Mutating a nanobody against a Rheinheimera copper-binding protein

Target sequence: MSKTLGLMLLLSCSSANAMPHDAVNHAAHSAVAQTANAAQQKTTELTKATVRKIDLAQGKITLKHEAIKNIGMPPMTMVFKVADPAMLQGIALDDEVLFAAEKQDRKLLITVLEKQQKP

Starting nanobody: QVQLQESGGGLVQPGGSLRLSCAASGSTSSILFIGWYRQVPGKERELVATIHRGGGTYFADSARGRFTISRGNAKNTVYLQMNNLKPEDTAVYYCWSIVDPEDPSGTWGQGTQVTVSS

A model of the two together, with the target as the first chain:
Amino acid sequence: MSKTLGLMLLLSCSSANAMPHDAVNHAAHSAVAQTANAAQQKTTELTKATVRKIDLAQGKITLKHEAIKNIGMPPMTMVFKVADPAMLQGIALDDEVLFAAEKQDRKLLITVLEKQQKP
Amino acid sequence: QVQLQESGGGLVQPGGSLRLSCAASGSTSSILFIGWYRQVPGKERELVATIHRGGGTYFADSARGRFTISRGNAKNTVYLQMNNLKPEDTAVYYCWSIVDPEDPSGTWGQGTQVTVSS
Repeated sequence: MSKTLGLMLLLSCSSANAMPHDAVNHAAHSAVAQTANAAQQKTTELTKATVRKIDLAQGKITLKHEAIKNIGMPPMTMVFKVADPAMLQGIALDDEVLFAAEKQDRKLLITVLEKQQKP
Repeated sequence: QVQLQESGGGLVQPGGSLRLSCAASGSTSSILFIGWYRQVPGKERELVATIHRGGGTYFADSARGRFTISRGNAKNTVYLQMNNLKPEDTAVYYCWSIVDPEDPSGTWGQGTQVTVSS
């Protein structure tokens, strides 16, 4: 019935970046893009703990930790596996650490481990 | 293996009190802590309170000041005393324990319904 003639204005795909109104659109685009690209920083809040045991051979560490909010665990002493054995480098018994953990199957996995420096 | 059995749930009016019990059986000497979680339909289970083998306690913000947790004389029973109950405390209350520090799944009881309604 009605055939809408879509006139494709191949508007200046020609190379030249004509910019005059783009400044306004650019600013709005940048703001929106940055807001949209404020990618879900999966910033798991880090949890405080004291190191109770280190098992380098198995890549495990025992932590007396404060409540871990993202997995709903109360303060307790639990064994964690580290995501990368290199994370255990420089960690010693009784160190104060900050960490992030996830549940993986039936185990706890450390994804971030940082030794706290004493001032 | 540890088994947990909750009891003491029921219907109470706002402002009322209930005392929940969690009786542990089986390999109870291995229990590291006993805790209470609650679940409203359609929501995730929420921590309420815990008591550790050494007697230390922990309370979620929603429970602090209104609830207390204690261990019975035989130490295989844990009580959650809930005072000044509010409609938002309506939930299934689950007892939970961990015996193996390498297994965060732990053991759950069957749950007991608490209903706070006029």

The site combines a target loop (G72, M73, P74, P75) with adjoining strand residues M76 to V79, plus nearby K60, A67 and R106 to L108. It offers greasy methionines and prolines, exposed backbone and positive charges. The nanobody meets the loop with framework and CDR2 residues, and the strands largely with CDR3.

All structures and binding outcomes here are computed, not measured. Numbering is sequential along each chain, not an antibody scheme. Mutations are always in the binder, and the baseline is the best design so far.

With P104→E in CDR3, predicted binding worsens sharply. The proline rests against target R106, K107 and L108, while the variant has no reliable pose. Glutamate might seem suited to those basic neighbors, but the ring's shape and rigidity probably matter more.

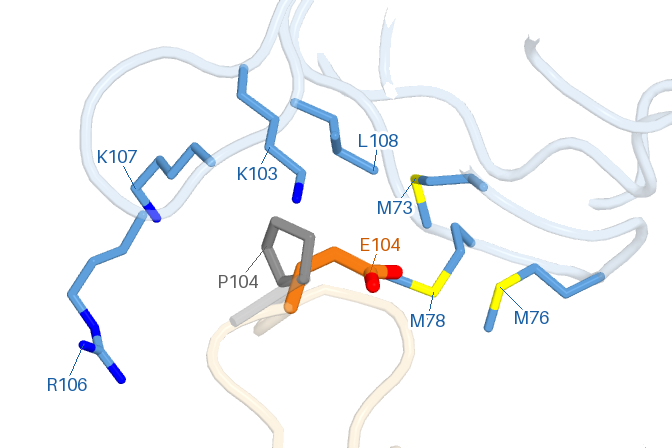
P104→E overlaid on the earlier pose near target R106, K107 and L108, with the old side chain gray, the new one orange and target residues blue. In every panel, a dashed line is a polar contact in that particular model; the discussion ignores those that don't recur across predictions.

Carrying S105→Y in CDR3, the nanobody is predicted to bind better than the baseline. Serine only grazes target R106, whereas tyrosine lies against it and target L5. The pose shifts, and binder W96 reaches target M76. An aromatic face plausibly suits arginine's flat, charged end. This becomes the baseline.

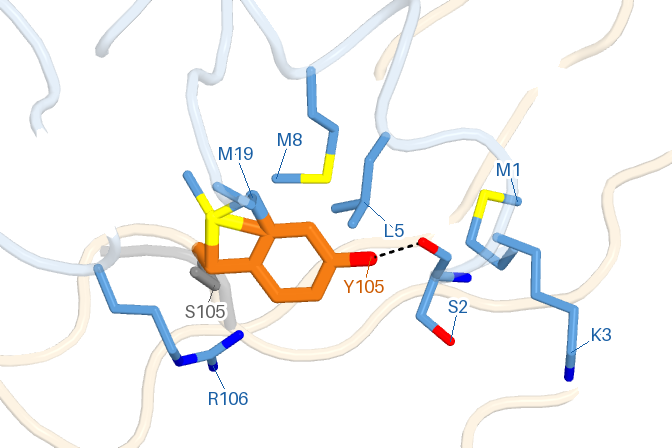
S105→Y near target L5 and R106, with the old binder overlaid on the new pose.

Under I98→L in CDR3, the modelled interface becomes weaker. Isoleucine now touches only target M76, and leucine adds M78. Binder Y58 gains target A67, but binder W96 loses M76. These trades don't clearly explain the decline.

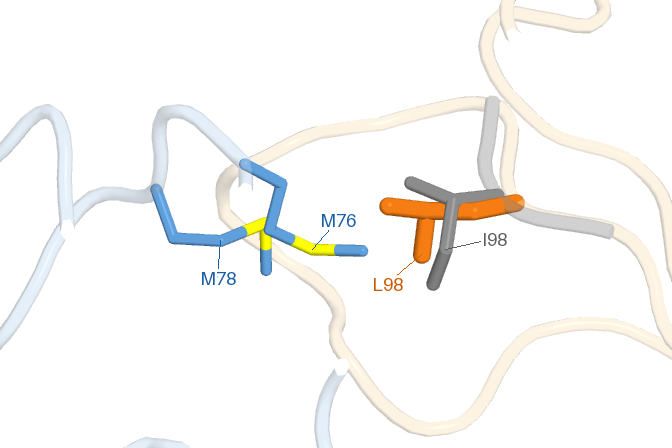
I98→L beside target M76 and M78.

Relative to the baseline, T50→V/H52→Y/I98→L seems to favor the computed complex. In CDR2, valine keeps threonine's contact with target P74, and tyrosine hydrogen-bonds to the target P75 backbone, where histidine had lost its steady hold. Leucine again spans both methionines. The pose shifts: binder F33 gains P74, Y58 loses it, and W96 trades P74 and M76 for target M73. Since I98→L alone scored worse, context evidently matters, but no single mutation can take the credit. All three enter the baseline.

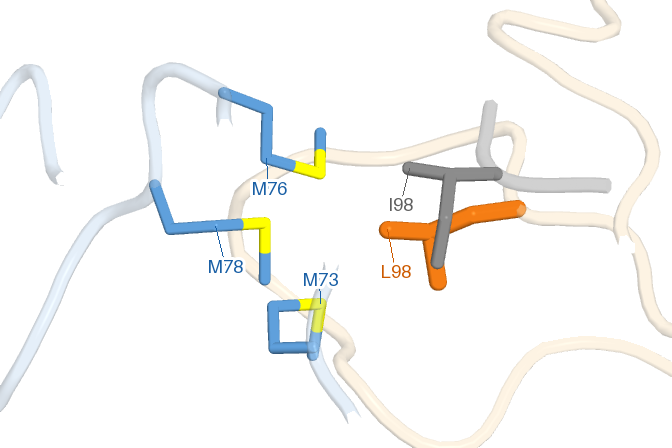
I98→L among target M73, M76 and M78.

Should the binder carry E102→W in CDR3, its predicted affinity falls. Tryptophan still touches target K60 and V79 but cannot keep glutamate's salt bridge to K60. The shifted pose adds contacts around target M73 and P74, while binder L98 loses M78 and binder P101 loses its backbone hydrogen bond to V79. Extra packing apparently fails to repay those losses.

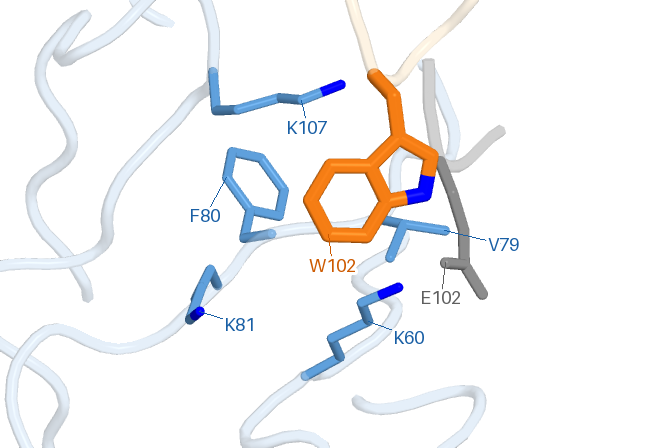
E102→W beside target K60 and V79.

For Y52→V/L98→F/E102→P, predicted binding is far worse, and no dependable pose emerges. The side chains bonding to target P75 and K60 both go, and a rigid ring replaces the leucine against target M76 and M78. Any of these could contribute.

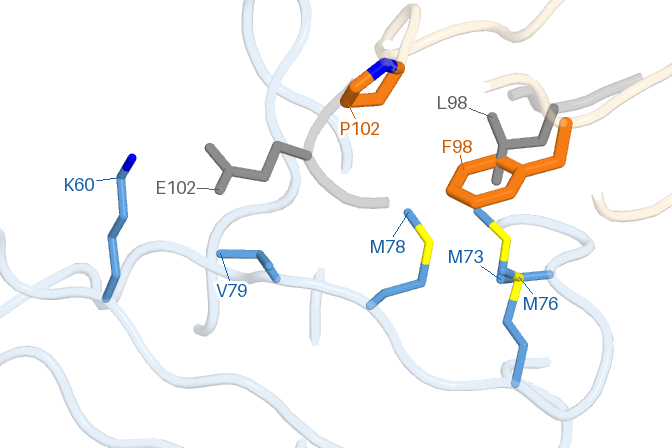
L98→F/E102→P overlaid on the earlier pose near target K60, M76, M78 and V79.

With V50→Y, the nanobody is expected to bind far worse than the baseline. Valine sits against target P74, as threonine did, but the tyrosine variant cannot be placed with confidence. The likely trouble is too little room for a large ring.

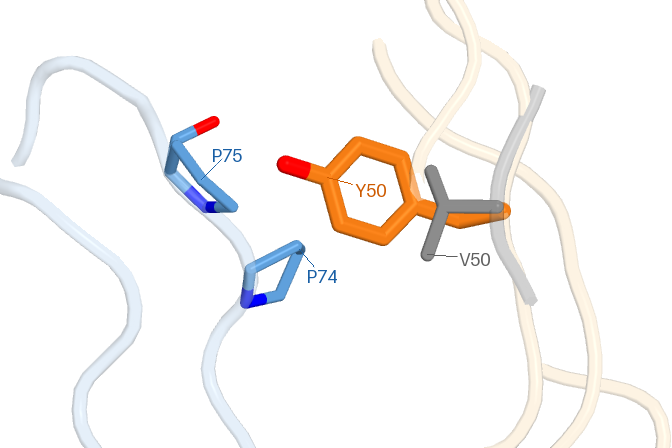
V50→Y overlaid on the earlier pose near target P74 and P75.

Under F33→A in CDR1, the modelled interface grows stronger. Phenylalanine presses on target P74 and M76, while alanine merely brushes M76, and binder W96 loses target M73 as the pose shifts. Lost contacts don't explain a gain, though removing bulk may let the other residues settle better. A33 joins the baseline.

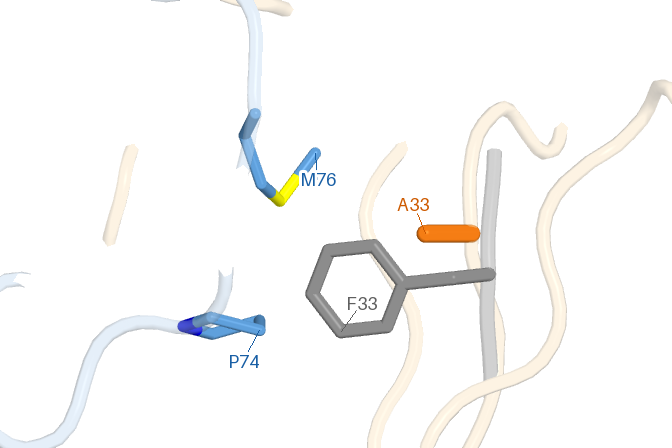
F33→A beside target P74 and M76.

Against that baseline, L98→W appears to disfavor the predicted complex. Tryptophan keeps leucine's contacts with target M76 and M78 and adds T77, while binder W96 gains target P74 and M76. Touching more is no help here, perhaps because the bulky ring fits the methionines less comfortably.

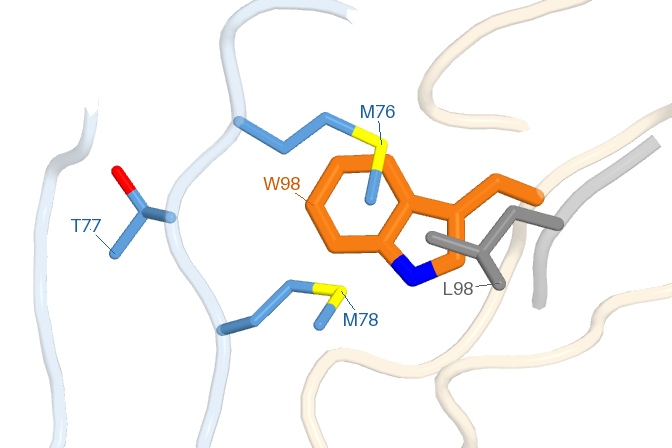
L98→W against target M76, T77 and M78.

If the binder carries L98→N/P101→L/Y105→P, all in CDR3, its expected affinity drops steeply. Positions 98 and 101 both lose target M78, though the backbone bond to target V79 survives, proline still touches target R106, and binder W96 gains target M76. Uncovering M78 is a plausible cause, but the mutations cannot be separated.

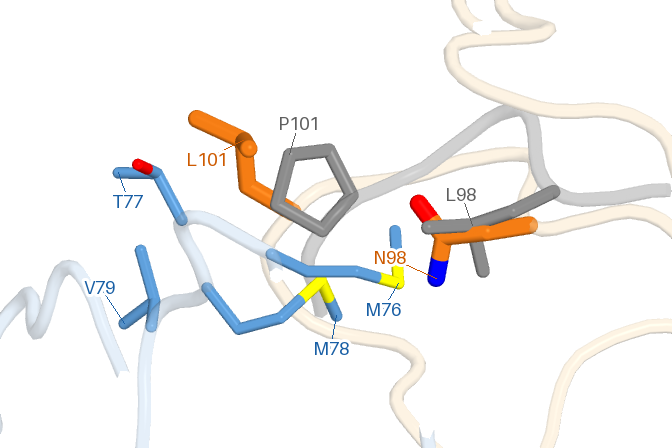
L98→N/P101→L along target M76 to V79.

With Y52→D/W96→F/E102→T, predicted binding worsens greatly, leaving no trustworthy pose. Binder W96 in CDR3 was only skimming target P74 and M76. Removing the tyrosine at target P75 and the salt bridge to target K60 therefore looks more suspect, though neither is isolated here.

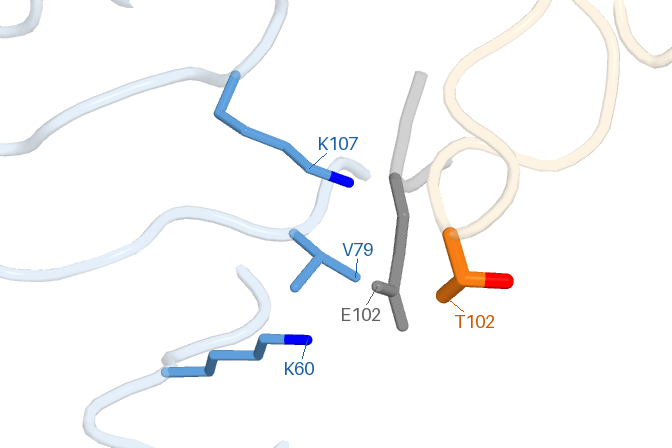
E102→T overlaid on the earlier pose near target K60 and V79.

Carrying Y58→S in CDR2, the nanobody is predicted to bind much worse. Tyrosine covers target P74 and P75, while serine hardly reaches P75, and a new contact between binder W96 and target M76 doesn't compensate. Aromatic rings stack well on prolines, which is probably what is lost.

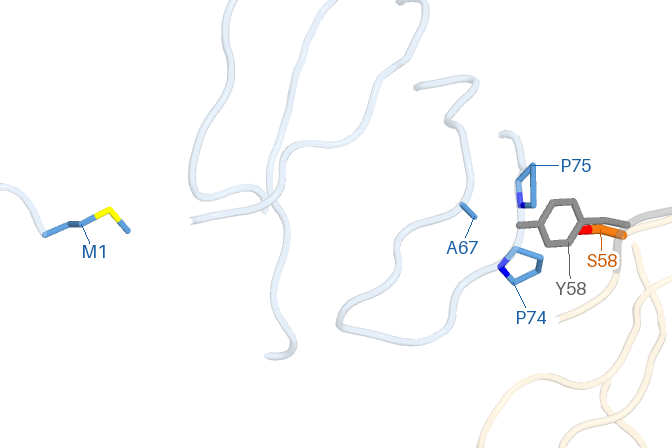
Y58→S beside target P74 and P75.

Under Y52→F, the computed interface weakens. Tyrosine both leans on target P75 and hydrogen-bonds to its backbone, whereas phenylalanine contacts target M76 instead. Only the hydroxyl differs, so it likely holds the ring in place.

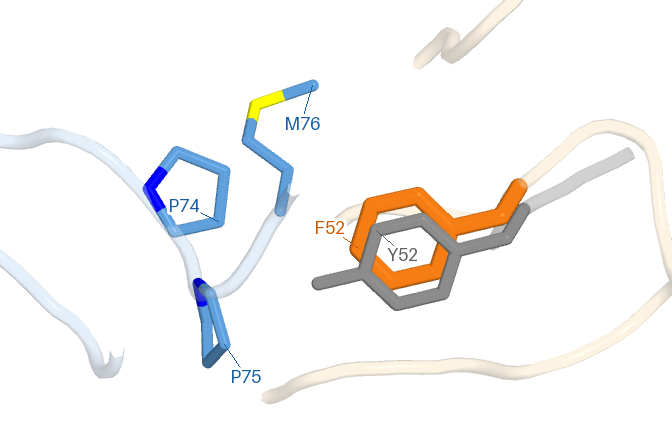
Y52→F near target P75 and M76.

Relative to the baseline, Y105→W seems to leave predicted complex formation unaffected. The pose shifts, but either ring lies against target R106, suggesting that an aromatic face is enough. The baseline keeps tyrosine.

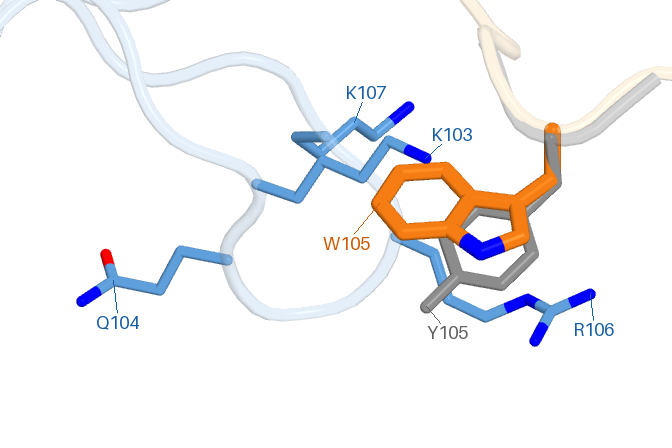
Y105→W beside target R106.

Should the binder carry Y52→I/Y58→F/L98→W, its predicted affinity falls a long way, with no convincing pose. Both tyrosines at the target's prolines change, along with the leucine at its methionines. L98→W and losing the Y52 hydroxyl each hurt separately, so this says little about Y58→F itself.

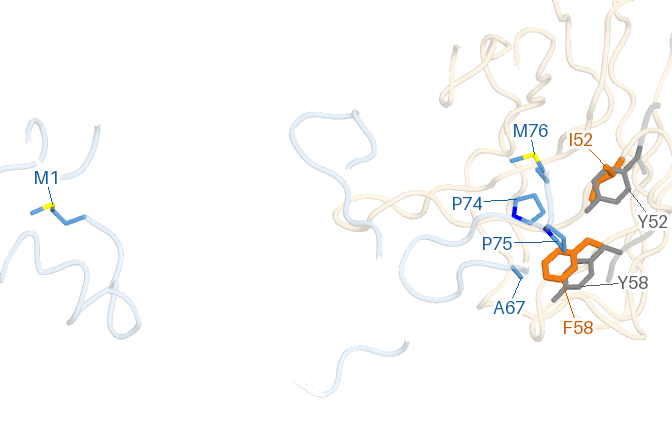
Y52→I/Y58→F overlaid on the earlier pose near target P74, P75 and M76.

For Y52→M, predicted binding is much poorer. Methionine makes no hydrogen bond to target P75 and only just touches it. The loss exceeds that with phenylalanine, suggesting that the ring contributes as well as the hydroxyl.

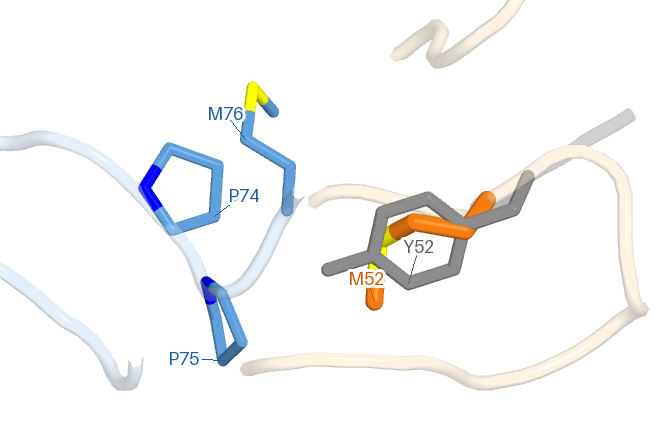
Y52→M near target P74, P75 and M76.

With L98→D, the nanobody is expected to bind far worse than the baseline. Aspartate keeps target M76 but loses M78. In the shifted pose, binder W96 gains target P74 and M76, and binder Y105 gains target K103. A short, charged side chain is probably costly against the greasy methionines.

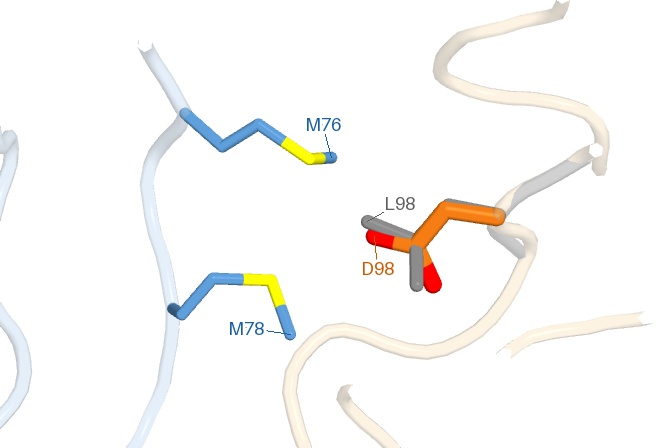
L98→D near target M76 and M78, with the old binder overlaid on the new pose.

Under P101→I, the modelled interface is neither stronger nor weaker. Isoleucine preserves the contact with target M78 and the backbone bond to target V79, and adds packing on V79, while binder W96 gains target M76. That bond doesn't use the side chain, which may explain the tolerance. Proline stays.

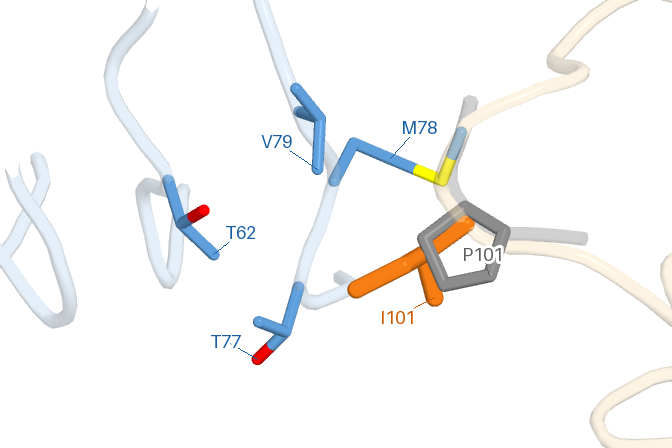
P101→I beside target M78 and V79.

The best design overall carries F33→A/T50→V/H52→Y/I98→L/S105→Y. It is predicted to bind far better than the starting nanobody, although confidence in its modelled interface is only moderate.

Final sequence: QVQLQESGGGLVQPGGSLRLSCAASGSTSSILAIGWYRQVPGKERELVAVIYRGGGTYFADSARGRFTISRGNAKNTVYLQMNNLKPEDTAVYYCWSLVDPEDPYGTWGQGTQVTVSS

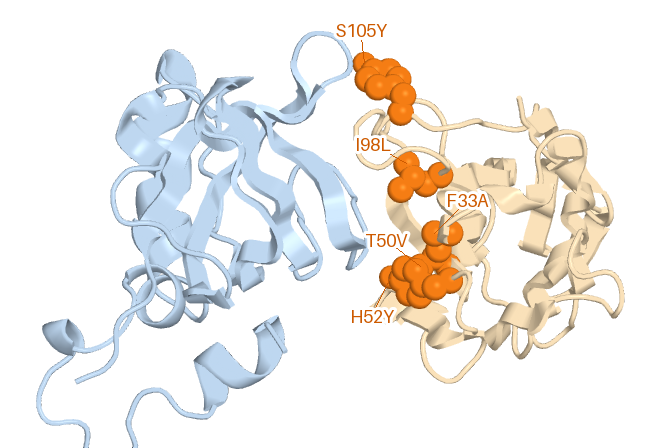
The whole final complex, with the target pale blue, the binder pale orange and side chains that differ from the start as orange spheres.

Around the target's P74 and P75, the predictions favor a compact residue at binder position 50, a large ring at 58, and tyrosine at 52 for both packing and a backbone hydrogen bond. Position 33 does better as alanine than phenylalanine. Binder framework residues Y37, bonded to the target G72 backbone, and L47, against P74, also contribute contacts but were never varied.

Over target M76 and M78, the models prefer a medium-sized aliphatic residue at binder 98, with leucine succeeding only alongside the CDR2 mutations. Proline or isoleucine at 101 covers M78 while its backbone pairs with target V79. At the basic edge, they favor binder E102 opposite target K60, P104 against target R106 to L108, and an aromatic at 105 on R106. Binder D103, also untested, keeps a salt bridge to R106.

The predictions argue against bulk at binder 50 or 98, an acid at 98 or 104, shrinking 58, and giving up the Y52 hydroxyl or the E102 charge. More contacts alone do not reliably make a better modelled design.